# Questions at the Edge of a BRCT Domain: Designing a Minibinder

The target is a BRCT domain-containing protein from Malus, the apple genus; the chain shown may be one domain of it. BRCT domains are best known for recognising partner proteins in the DNA damage response.

Target sequence: MTEGSSPAKTFVGVRFLLLGFDPFDKHQVRSKLVDCGGEDVAHYSPNCTHVIVDKIVYDDPVCVAARNDAKTLVTALWVHHSFDVELPIDPTWKMGPRSSHVSI

Starting minibinder, 88 residues: SEDGPLLTVLFKPGRASGPLAIVVMVRIPEDAEMSEEELVSVIKRYLERVLEAFRRGDRRAMRRIVDELRRYLERRGYEVQIYMRVRQ

Computed backbone of the complex, before any changes:
């Protein structure tokens, strides 16, 4: 994904599972994570640290499981914004019942 | 609870994957005095000032303007996190 200089290490220590994405979006998100030190785990397991979903649905079984297991539950926006600022953004702010985003 | 409305603003000016990227995350209190549209306009005006300081190479001014934005919002009951990445 990245070119030229050393890639950022933004996602080192992130062992992620991507769920609910179409193939194009999944590839885009996965590339940012892997290029910056993330590790794609094939399945939900104790080794998984981050569950990344297309949309957080509060009562969805995977979202319930992630909360119960204290895994980081985020959307692709967390990945894209963290990638842009080269620093993992605080994921707890993405758990609110209502959120919006604006690019300017 | 930390369940209040969240606004996230991405500011990434320029034509290339550029030297400046800013993310502003704001948690909106129940009694917020500004509408979301007004809040975005305020944030935009501050971030445009950051861009102007960046273009003249004034890193100290950039930090001061970000601090002004944070304090402006916090005084009005907003919780704020600001992430800024600069390449130069």
């Amino acid at each position: 994904m990245t070119e030229g200089s050393s890639p950022a290490k933004t996602f080192v220590g992130v062992r992620f599972l991507l769920l609910g994405f179409d193939p194009f979006d999944k590839h885009q998100v996965r590339s940012k994570l892997v290029d910056c030190g993330g590790e794609d785990v094939a399945h939900y397991s104790p080794n998984c640290t981050h569950v990344i979903v297309d949309k957080i649905v509060y009562d969805d079984p995977v979202c319930v499981a992630a909360r119960n297991d204290a895994k980081t539950l985020v959307t692709a926006l967390w990945v894209h914004h963290s990638f842009d600022v080269e620093l993992p953004i605080d994921p707890t702010w993405k758990m609110g019942p209502r959120s919006s985003h604006v690019s300017i | 609870s930390e369940d209040g409305p969240l606004l996230t603003v991405l500011f990434k000016p320029g034509r290339a994957s550029g030297p400046l990227a800013i993310v502003v995350m704001v948690r909106i209190p129940e009694d917020a005095e500004m509408s979301e549209e007004e809040l975005v306009s305020v944030i935009k005006r501050y971030l445009e000032r950051v861009l102007e300081a960046f273009r003249r190479g004034d890193r100290r001014a950039m930090r001061r303007i970000v601090d002004e934005l944070r304090r402006y919002l916090e005084r009005r009951g907003y919780e704020v996190q600001i992430y800024m990445r600069v390449r130069q």

The site joins three parts of the target: the helix residues His81, Asp84 and Val85, the loops from Glu86 to Ser99, and the strand Ser100 to Ser103, with Ile104 just beyond. It mixes greasy residues (Val85, Leu87, Ile89, Trp93) with acids (Asp84, Glu86, Asp90). The binder's first strand pairs with the target strand, while its second and third strands cover the helix end and loops.

Every structure here is a model, and every gain, loss or tie is a computed estimate, not a measurement. Each candidate is judged against the incumbent, the best design so far, which at first is the starting design.

## 1. Candidate E2A

Problem: Glu2 lies in the binder's leading loop and has no steady contact with the target. The change trims it to alanine. Is this a gain or a loss for binding?

Solution: Seemingly neither; the prediction is a wash, and the incumbent stays. Ala2 touches nothing either, so removing this charge probably matters little because the target is out of reach.

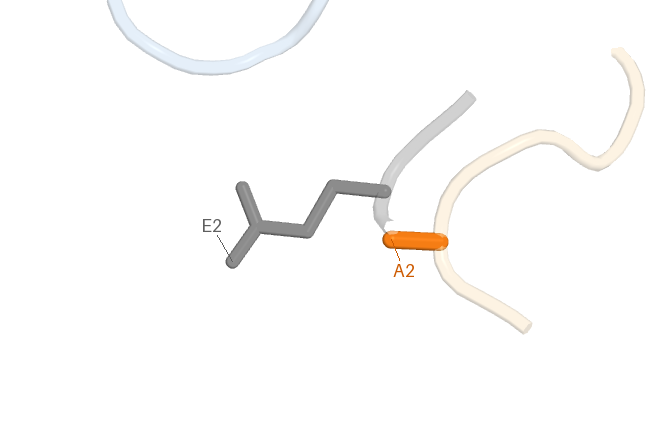
Close-up of E2A, old side chain gray and new one orange; no target residue (these are drawn in blue) is close enough to appear. In every panel, a dashed line is a polar contact in that particular model; some don't hold up in repeat predictions, and the text doesn't count them.

## 2. Candidate L10N, Y83K

Problem: Leu10, in the first strand, packs on the target's His81 and pairs through its backbone with Val102 and Ile104. Tyr83, in the third strand, covers Val85, Leu87 and Ile89, and its side chain hydrogen-bonds to the backbone of Asp90. Both change at once. What is the consequence for binding?

Solution: Decline, and a large one by prediction; the incumbent stays. Asn10 keeps its old contacts and adds a hydrogen bond to Asp84, but Lys83 keeps only Val85, and the binder's Gln81 loses its hydrogen bond to Asp90. A lysine probably covers a greasy patch less well than an aromatic ring, though the pair was not separated.

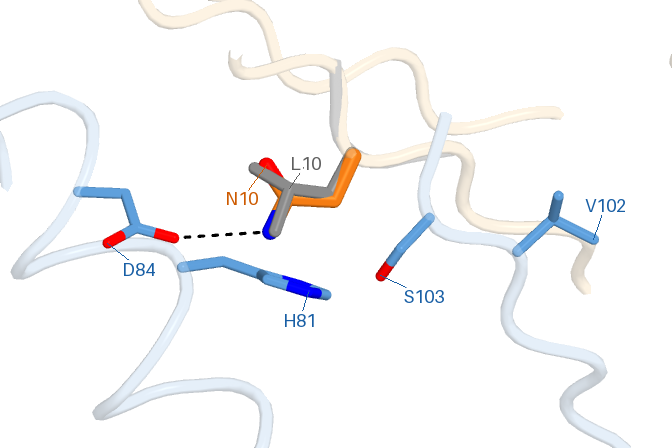
Close-up of L10N with the target's His81, Asp84, Val102 and Ser103.

## 3. Candidate L6V, E30D

Problem: Leu6, early in the first strand, packs on Trp93 and Ser99 and pairs through its backbone with Arg98 and Ser100. Glu30 sits in a loop with no steady target contact. Does this double change improve binding?

Solution: Yes, a predicted improvement, and both changes carry forward into a new incumbent. Val6 still packs on Trp93 and pairs with Ser100, and its backbone now bonds to Ser99 rather than Arg98. Asp30 touches nothing. The shorter valine may suit the strand's start better, but this trial does not isolate it.

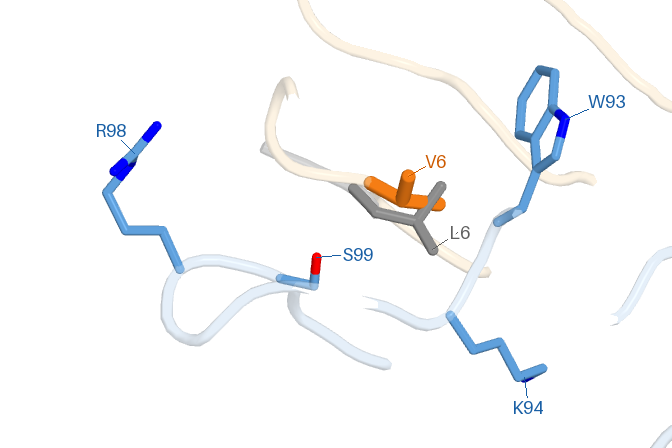
Close-up of L6V with the target's Trp93, Lys94, Arg98 and Ser99.

## 4. Candidate V6L, T8Y

Problem: One change returns Val6, which packs on Trp93, to leucine. The other enlarges Thr8, which packs on His81 and pairs through its backbone with Ser100 and Val102. Is the result an improvement over the incumbent?

Solution: No, it is a predicted step backward, and the incumbent stays. The loss comes despite added contacts: Leu6 reaches Lys94, while Tyr8 reaches Met95 and His101 and hydrogen-bonds to the backbone of Trp93. Perhaps the extra bulk fits poorly, but the two changes cannot be told apart here.

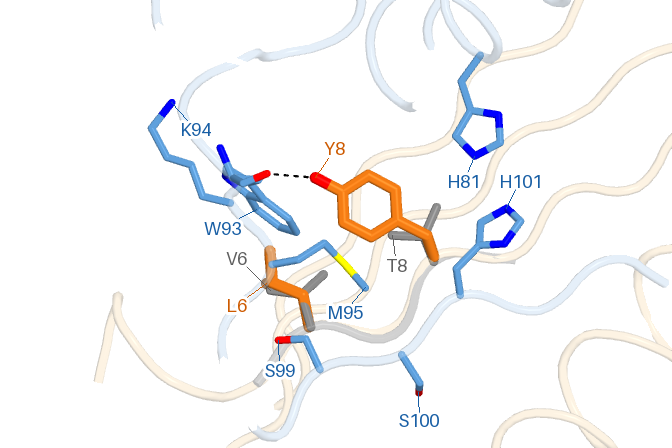
Close-up of V6L and T8Y with the target's His81, Trp93, Lys94, Met95, Ser99, Ser100 and His101.

## 5. Candidate R85I

Problem: Arg85, in the third strand, packs on Val85 and Glu86, forms a salt bridge with Glu86, and hydrogen-bonds through its side chain to the backbone of Asp84. The change puts isoleucine there. Gain or loss?

Solution: Seemingly a loss, and a large one in the prediction; the incumbent stays. The model settles on no trustworthy placement for this variant, so its new contacts cannot be read. A likely reason is that isoleucine has no charge to offer this acidic corner.

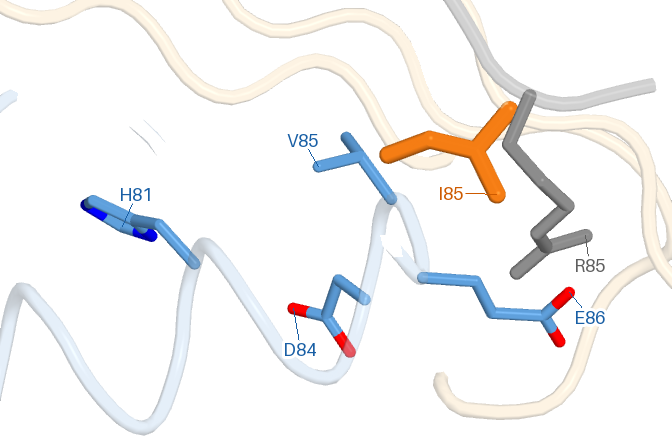
Close-up of R85I, the variant laid onto the earlier design's pose, with the target's His81, Asp84, Val85 and Glu86.

## 6. Candidate L10M, I22Y

Problem: Leu10 packs on His81 and pairs through its backbone with Val102 and Ile104. Ile22, in the second strand, only grazes Val85. Describe the effect of changing both.

Solution: Decline, by prediction, so the incumbent stays. Met10 keeps the old contacts and also rests on Asp84, while Tyr22 still only grazes Val85. A longer greasy chain against a charged acid may be a poor match, but the contacts do not settle it.

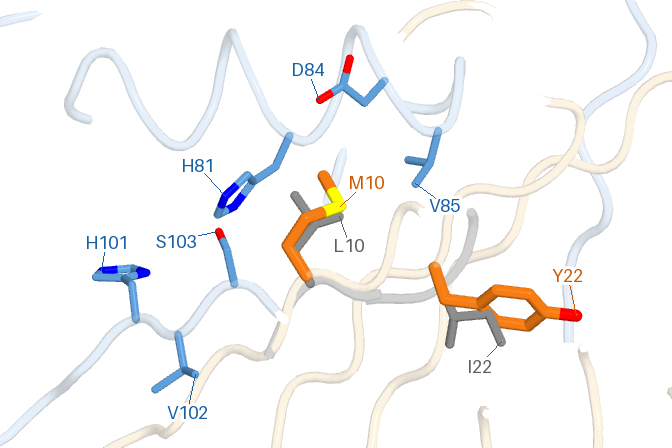
Close-up of L10M and I22Y with the target's His81, Asp84, Val85, His101, Val102 and Ser103.

## 7. Candidate L10F, V40A

Problem: Leu10 is changed again, this time to phenylalanine. With it, Val40, a helix residue packed on Val102, shrinks to alanine. Does binding improve?

Solution: No, the prediction is a regression, and the incumbent stays. Phe10 packs on His81 and Asp84, Ala40 loses its hold on Val102, and the binder's Arg85 loses its salt bridge with Glu86. Small gains at Val23 and Met25 do not make up for this. The lost greasy contact at 40 may contribute, but the blame cannot be divided.

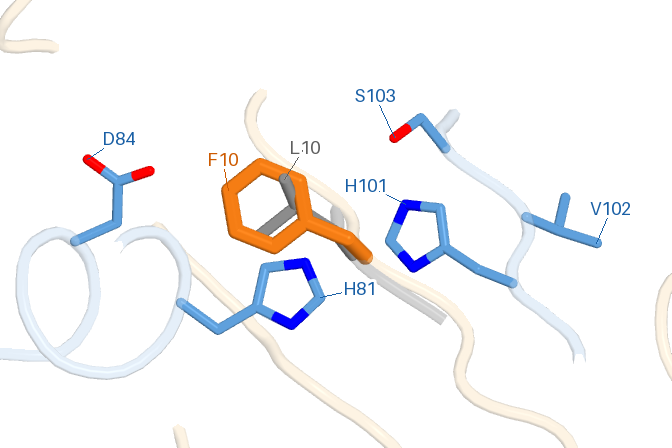
Close-up of L10F with the target's His81, Asp84, His101, Val102 and Ser103.

## 8. Candidate T8S

Problem: Thr8 packs on His81, and its backbone pairs with Ser100 and Val102. The change removes just one methyl group. Is it an improvement over the incumbent?

Solution: Yes, a predicted improvement, and Ser8 carries forward in the new incumbent. The backbone pairing holds, and the serine side chain now hydrogen-bonds to His81 and His101. Its backbone also bonds to His101, and both Ser8 and Val6 touch Met95. The smaller residue probably lets its hydroxyl sit closer to the two histidines.

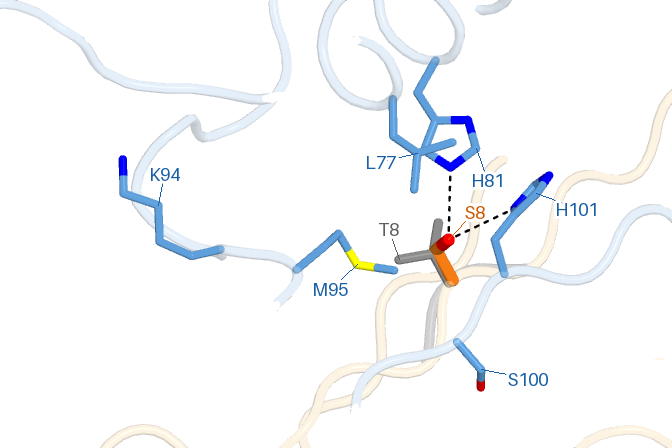
Close-up of T8S with the target's Leu77, His81, Lys94, Met95, Ser100 and His101.

## 9. Candidate R27D, R85I

Problem: Arg27, in the second strand, packs on Trp93. Arg85 again holds Glu86 and the backbone of Asp84. The candidate makes the first an aspartate and the second an isoleucine. Gain or loss?

Solution: Seemingly a loss, again large in the prediction, and the incumbent stays. Asp27 still touches Trp93, and Ile85 still packs on Val85 and Glu86, but the salt bridge is gone. The binder's Arg87 picks up a hydrogen bond to the backbone of Asp84, evidently not enough. R85I alone also fell far, so it may account for much of this, though R27D is untested by itself.

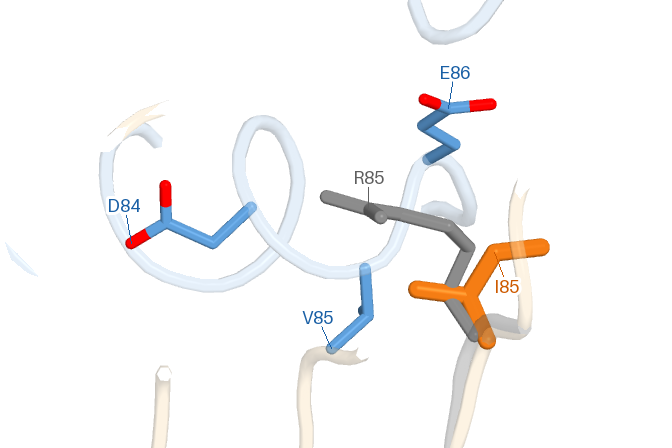
Close-up of R85I with the target's Asp84, Val85 and Glu86.

## 10. Candidate S8Y

Problem: Ser8 hydrogen-bonds to His81 and His101, touches Met95, and pairs through its backbone with Ser100 and Val102. The change installs a tyrosine. What is the consequence?

Solution: Decline, and a large one by prediction; the incumbent stays. Tyr8 packs on Leu77, His81, Met95 and His101 and hydrogen-bonds to the backbone of Trp93, yet the hydrogen bonds to the two histidines disappear. More surface is covered, but the bulky ring probably suits this spot less than a small polar group.

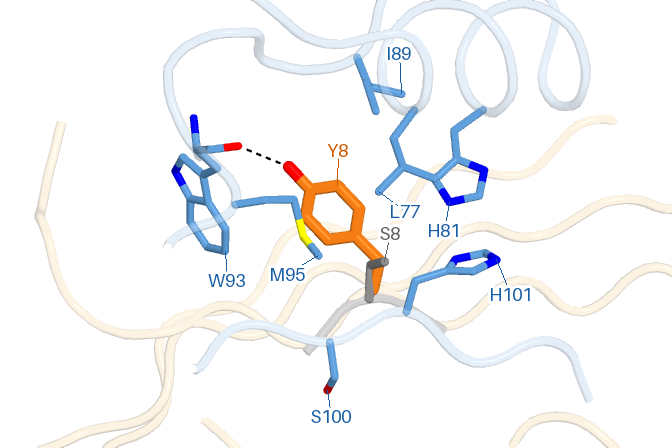
Close-up of S8Y with the target's Leu77, His81, Ile89, Trp93, Met95, Ser100 and His101.

## 11. Candidate G4N, L10T

Problem: Gly4, in the leading loop, has no steady target contact. Leu10 now meets the target only through backbone pairing with Val102 and Ile104. Do asparagine at 4 and threonine at 10 improve binding?

Solution: Yes, the prediction is an improvement, and both changes join the new incumbent. Asn4 only grazes Arg98, and Thr10 keeps the same backbone pairing. Nearby, Ser8 and Met25 now pack on His81. These modest shifts do not clearly explain the gain, nor show which change earns it.

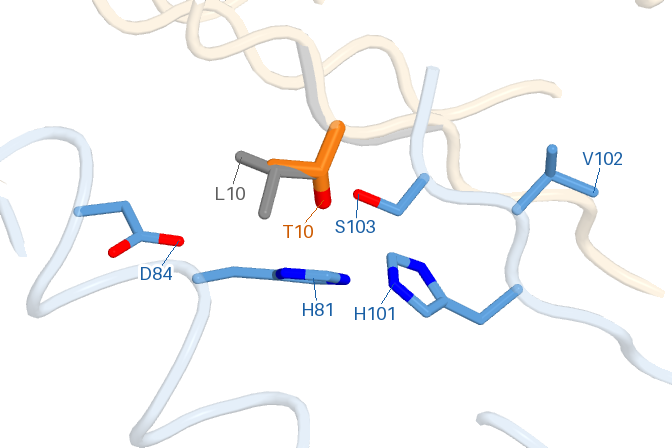
Close-up of L10T with the target's His81, Asp84, His101, Val102 and Ser103.

## 12. Candidate V66L, R70K

Problem: Val66 and Arg70 sit on the binder's second helix, neither in steady contact with the target. Both receive conservative replacements. Is the result better than the incumbent?

Solution: No, it is predicted to be on par, and the incumbent stays. Leu66 grazes the target's Met1, Arg63 gains contact with Met1 and a salt bridge with Glu3, and Ile82 also meets Met1. Contacts with the very start of the target chain, away from the main site, seemingly add little.

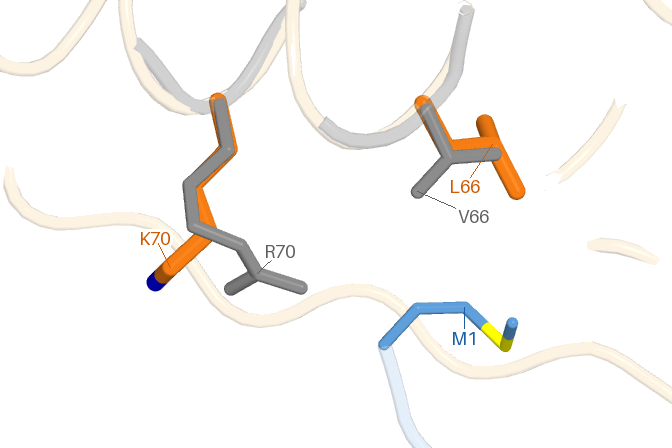
Close-up of V66L and R70K with the target's Met1.

## 13. Candidate P5L, R27W

Problem: Pro5, just before the first strand, packs on Arg98, and Arg27 packs on Trp93. Both become large greasy residues. Gain or loss?

Solution: Seemingly a loss, by prediction, so the incumbent stays. Leu5 spreads over Arg98, Ser99 and Ser100, and Trp27 covers Trp93 and Lys94. Meanwhile Val6 gives up Trp93, Met95 and its backbone bond to Ser99. That disturbance may outweigh the new contacts, whichever change causes it.

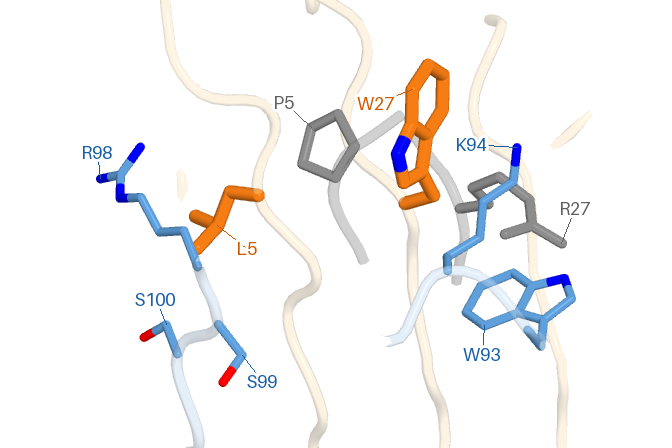
Close-up of P5L and R27W with the target's Trp93, Lys94, Arg98, Ser99 and Ser100.

## 14. Candidate P5I, A21L

Problem: Pro5 packs on Arg98, while Ala21, in the second strand, only grazes Asp84 and Val85. The changes are isoleucine and leucine. What is the effect?

Solution: Decline, in the prediction; the incumbent stays. Ile5 still packs on Arg98 and Leu21 now packs on Asp84, but the binder's Lys12 loses its salt bridge with that same acid. Trading a charge pair for a greasy contact is plausibly a poor bargain, though P5I may share the blame.

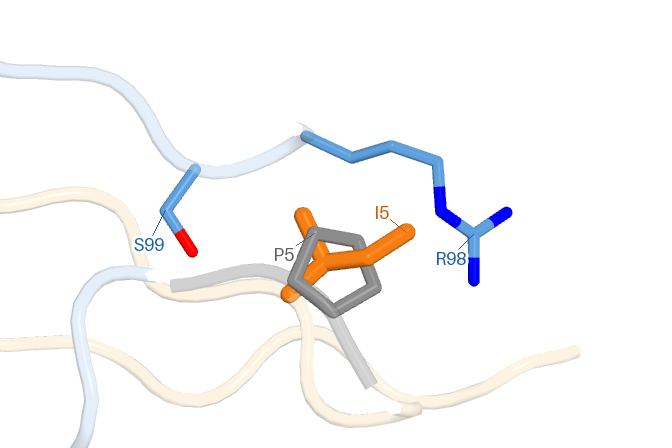
Close-up of P5I with the target's Arg98 and Ser99.

## 15. Candidate E2P, M25L

Problem: Glu2 remains free of the target. Met25, in the second strand, packs on His81, Ile89 and Trp93. With proline at 2 and leucine at 25, does binding improve?

Solution: No; binding is predicted to be neither better nor worse, and the incumbent stays. Pro2 touches nothing, and Leu25 keeps only Trp93. Leucine is still greasy, which may be why the narrower contact is tolerated.

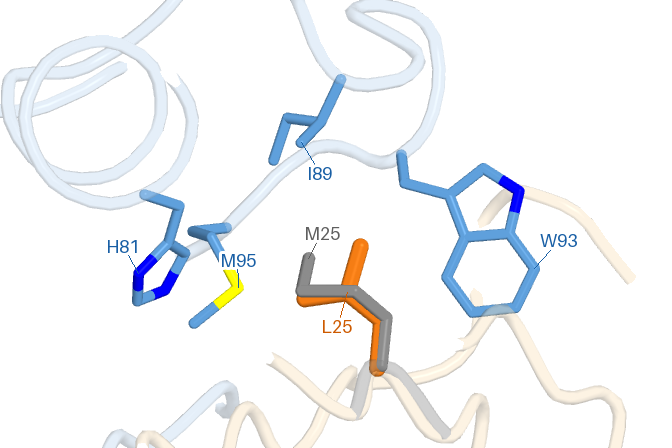
Close-up of M25L with the target's His81, Ile89, Trp93 and Met95.

## 16. Candidate P5N, M25Q

Problem: Pro5 packs on Arg98, and Met25 on His81, Ile89 and Trp93. Both now become polar amides. Is this an improvement over the incumbent?

Solution: No, it is a predicted step backward, and the incumbent stays. Asn5 still packs on Arg98, and Gln25 keeps only Trp93, just as Leu25 did. Ser8, however, loses its hydrogen bonds to His101. A polar side chain at 25 may suit the greasy surroundings less well, but P5N clouds the reading.

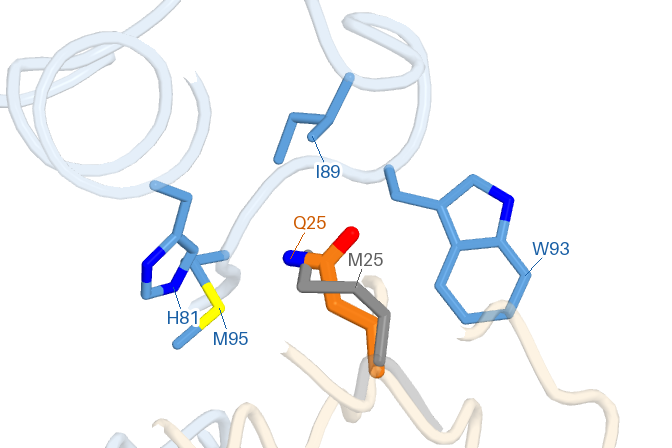
Close-up of M25Q with the target's His81, Ile89, Trp93 and Met95.

## 17. Candidate N4V, F11L

Problem: Asn4 grazes Arg98, and Phe11, at the end of the first strand, packs on Ile104. The changes are valine and leucine. Gain or loss?

Solution: Seemingly neither; the prediction is a tie, and the incumbent stays. Leu11 still packs on Ile104, joined by the binder's Leu47. Thr10 gains hydrogen bonds to His101 and Ser103 while Ser8 loses its own to His101. One greasy residue probably replaces another here without much cost.

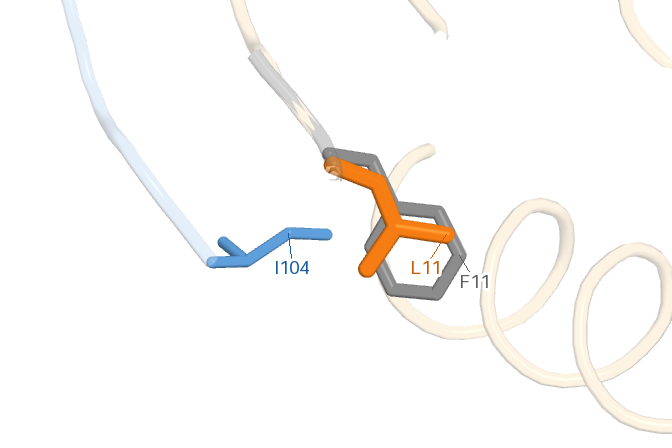
Close-up of F11L with the target's Ile104.

## The best design

The overall best is therefore the incumbent from candidate 11, carrying G4N, L6V, T8S, L10T and E30D. It is predicted to be far better than the starting design, with a confidently modelled interface.

Final sequence: SEDNPVLSVTFKPGRASGPLAIVVMVRIPDDAEMSEEELVSVIKRYLERVLEAFRRGDRRAMRRIVDELRRYLERRGYEVQIYMRVRQ

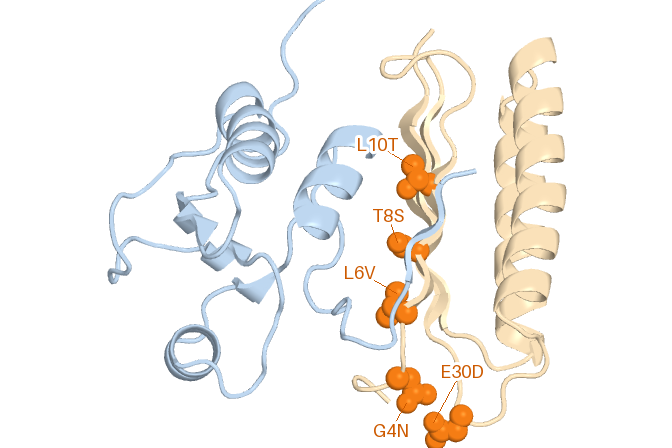
The whole final complex, target pale blue and binder pale orange, with the side chains that differ from the start as orange spheres.

## What does this target want from a binder?

The predictions favor a first strand that pairs along Ser100 to Ile104 with modest side chains. The clearest case is position 8: small, polar serine can reach His81 and His101, and tyrosine is costly there. Valine at 6 and threonine at 10 appear in gains, but always alongside other changes.

They also favor a positive charge at 85, facing Glu86 and the backbone of Asp84; isoleucine alone is a large predicted loss. Lys12 pairs with Asp84 in the best design, and is probably worth protecting. Tyrosine at 83 looks valuable over Val85, Leu87 and Ile89, though its replacement was tested only in a pair.

Greasy residues seem to suit 25, near Trp93, and 11, against Ile104, where leucine is tolerated. Proline at 5 is best left alone for now: every replacement came in a losing pair, so its own role is unproven. Above all, the predictions warn against adding bulk merely to touch more of the target, or chasing its far end at Met1.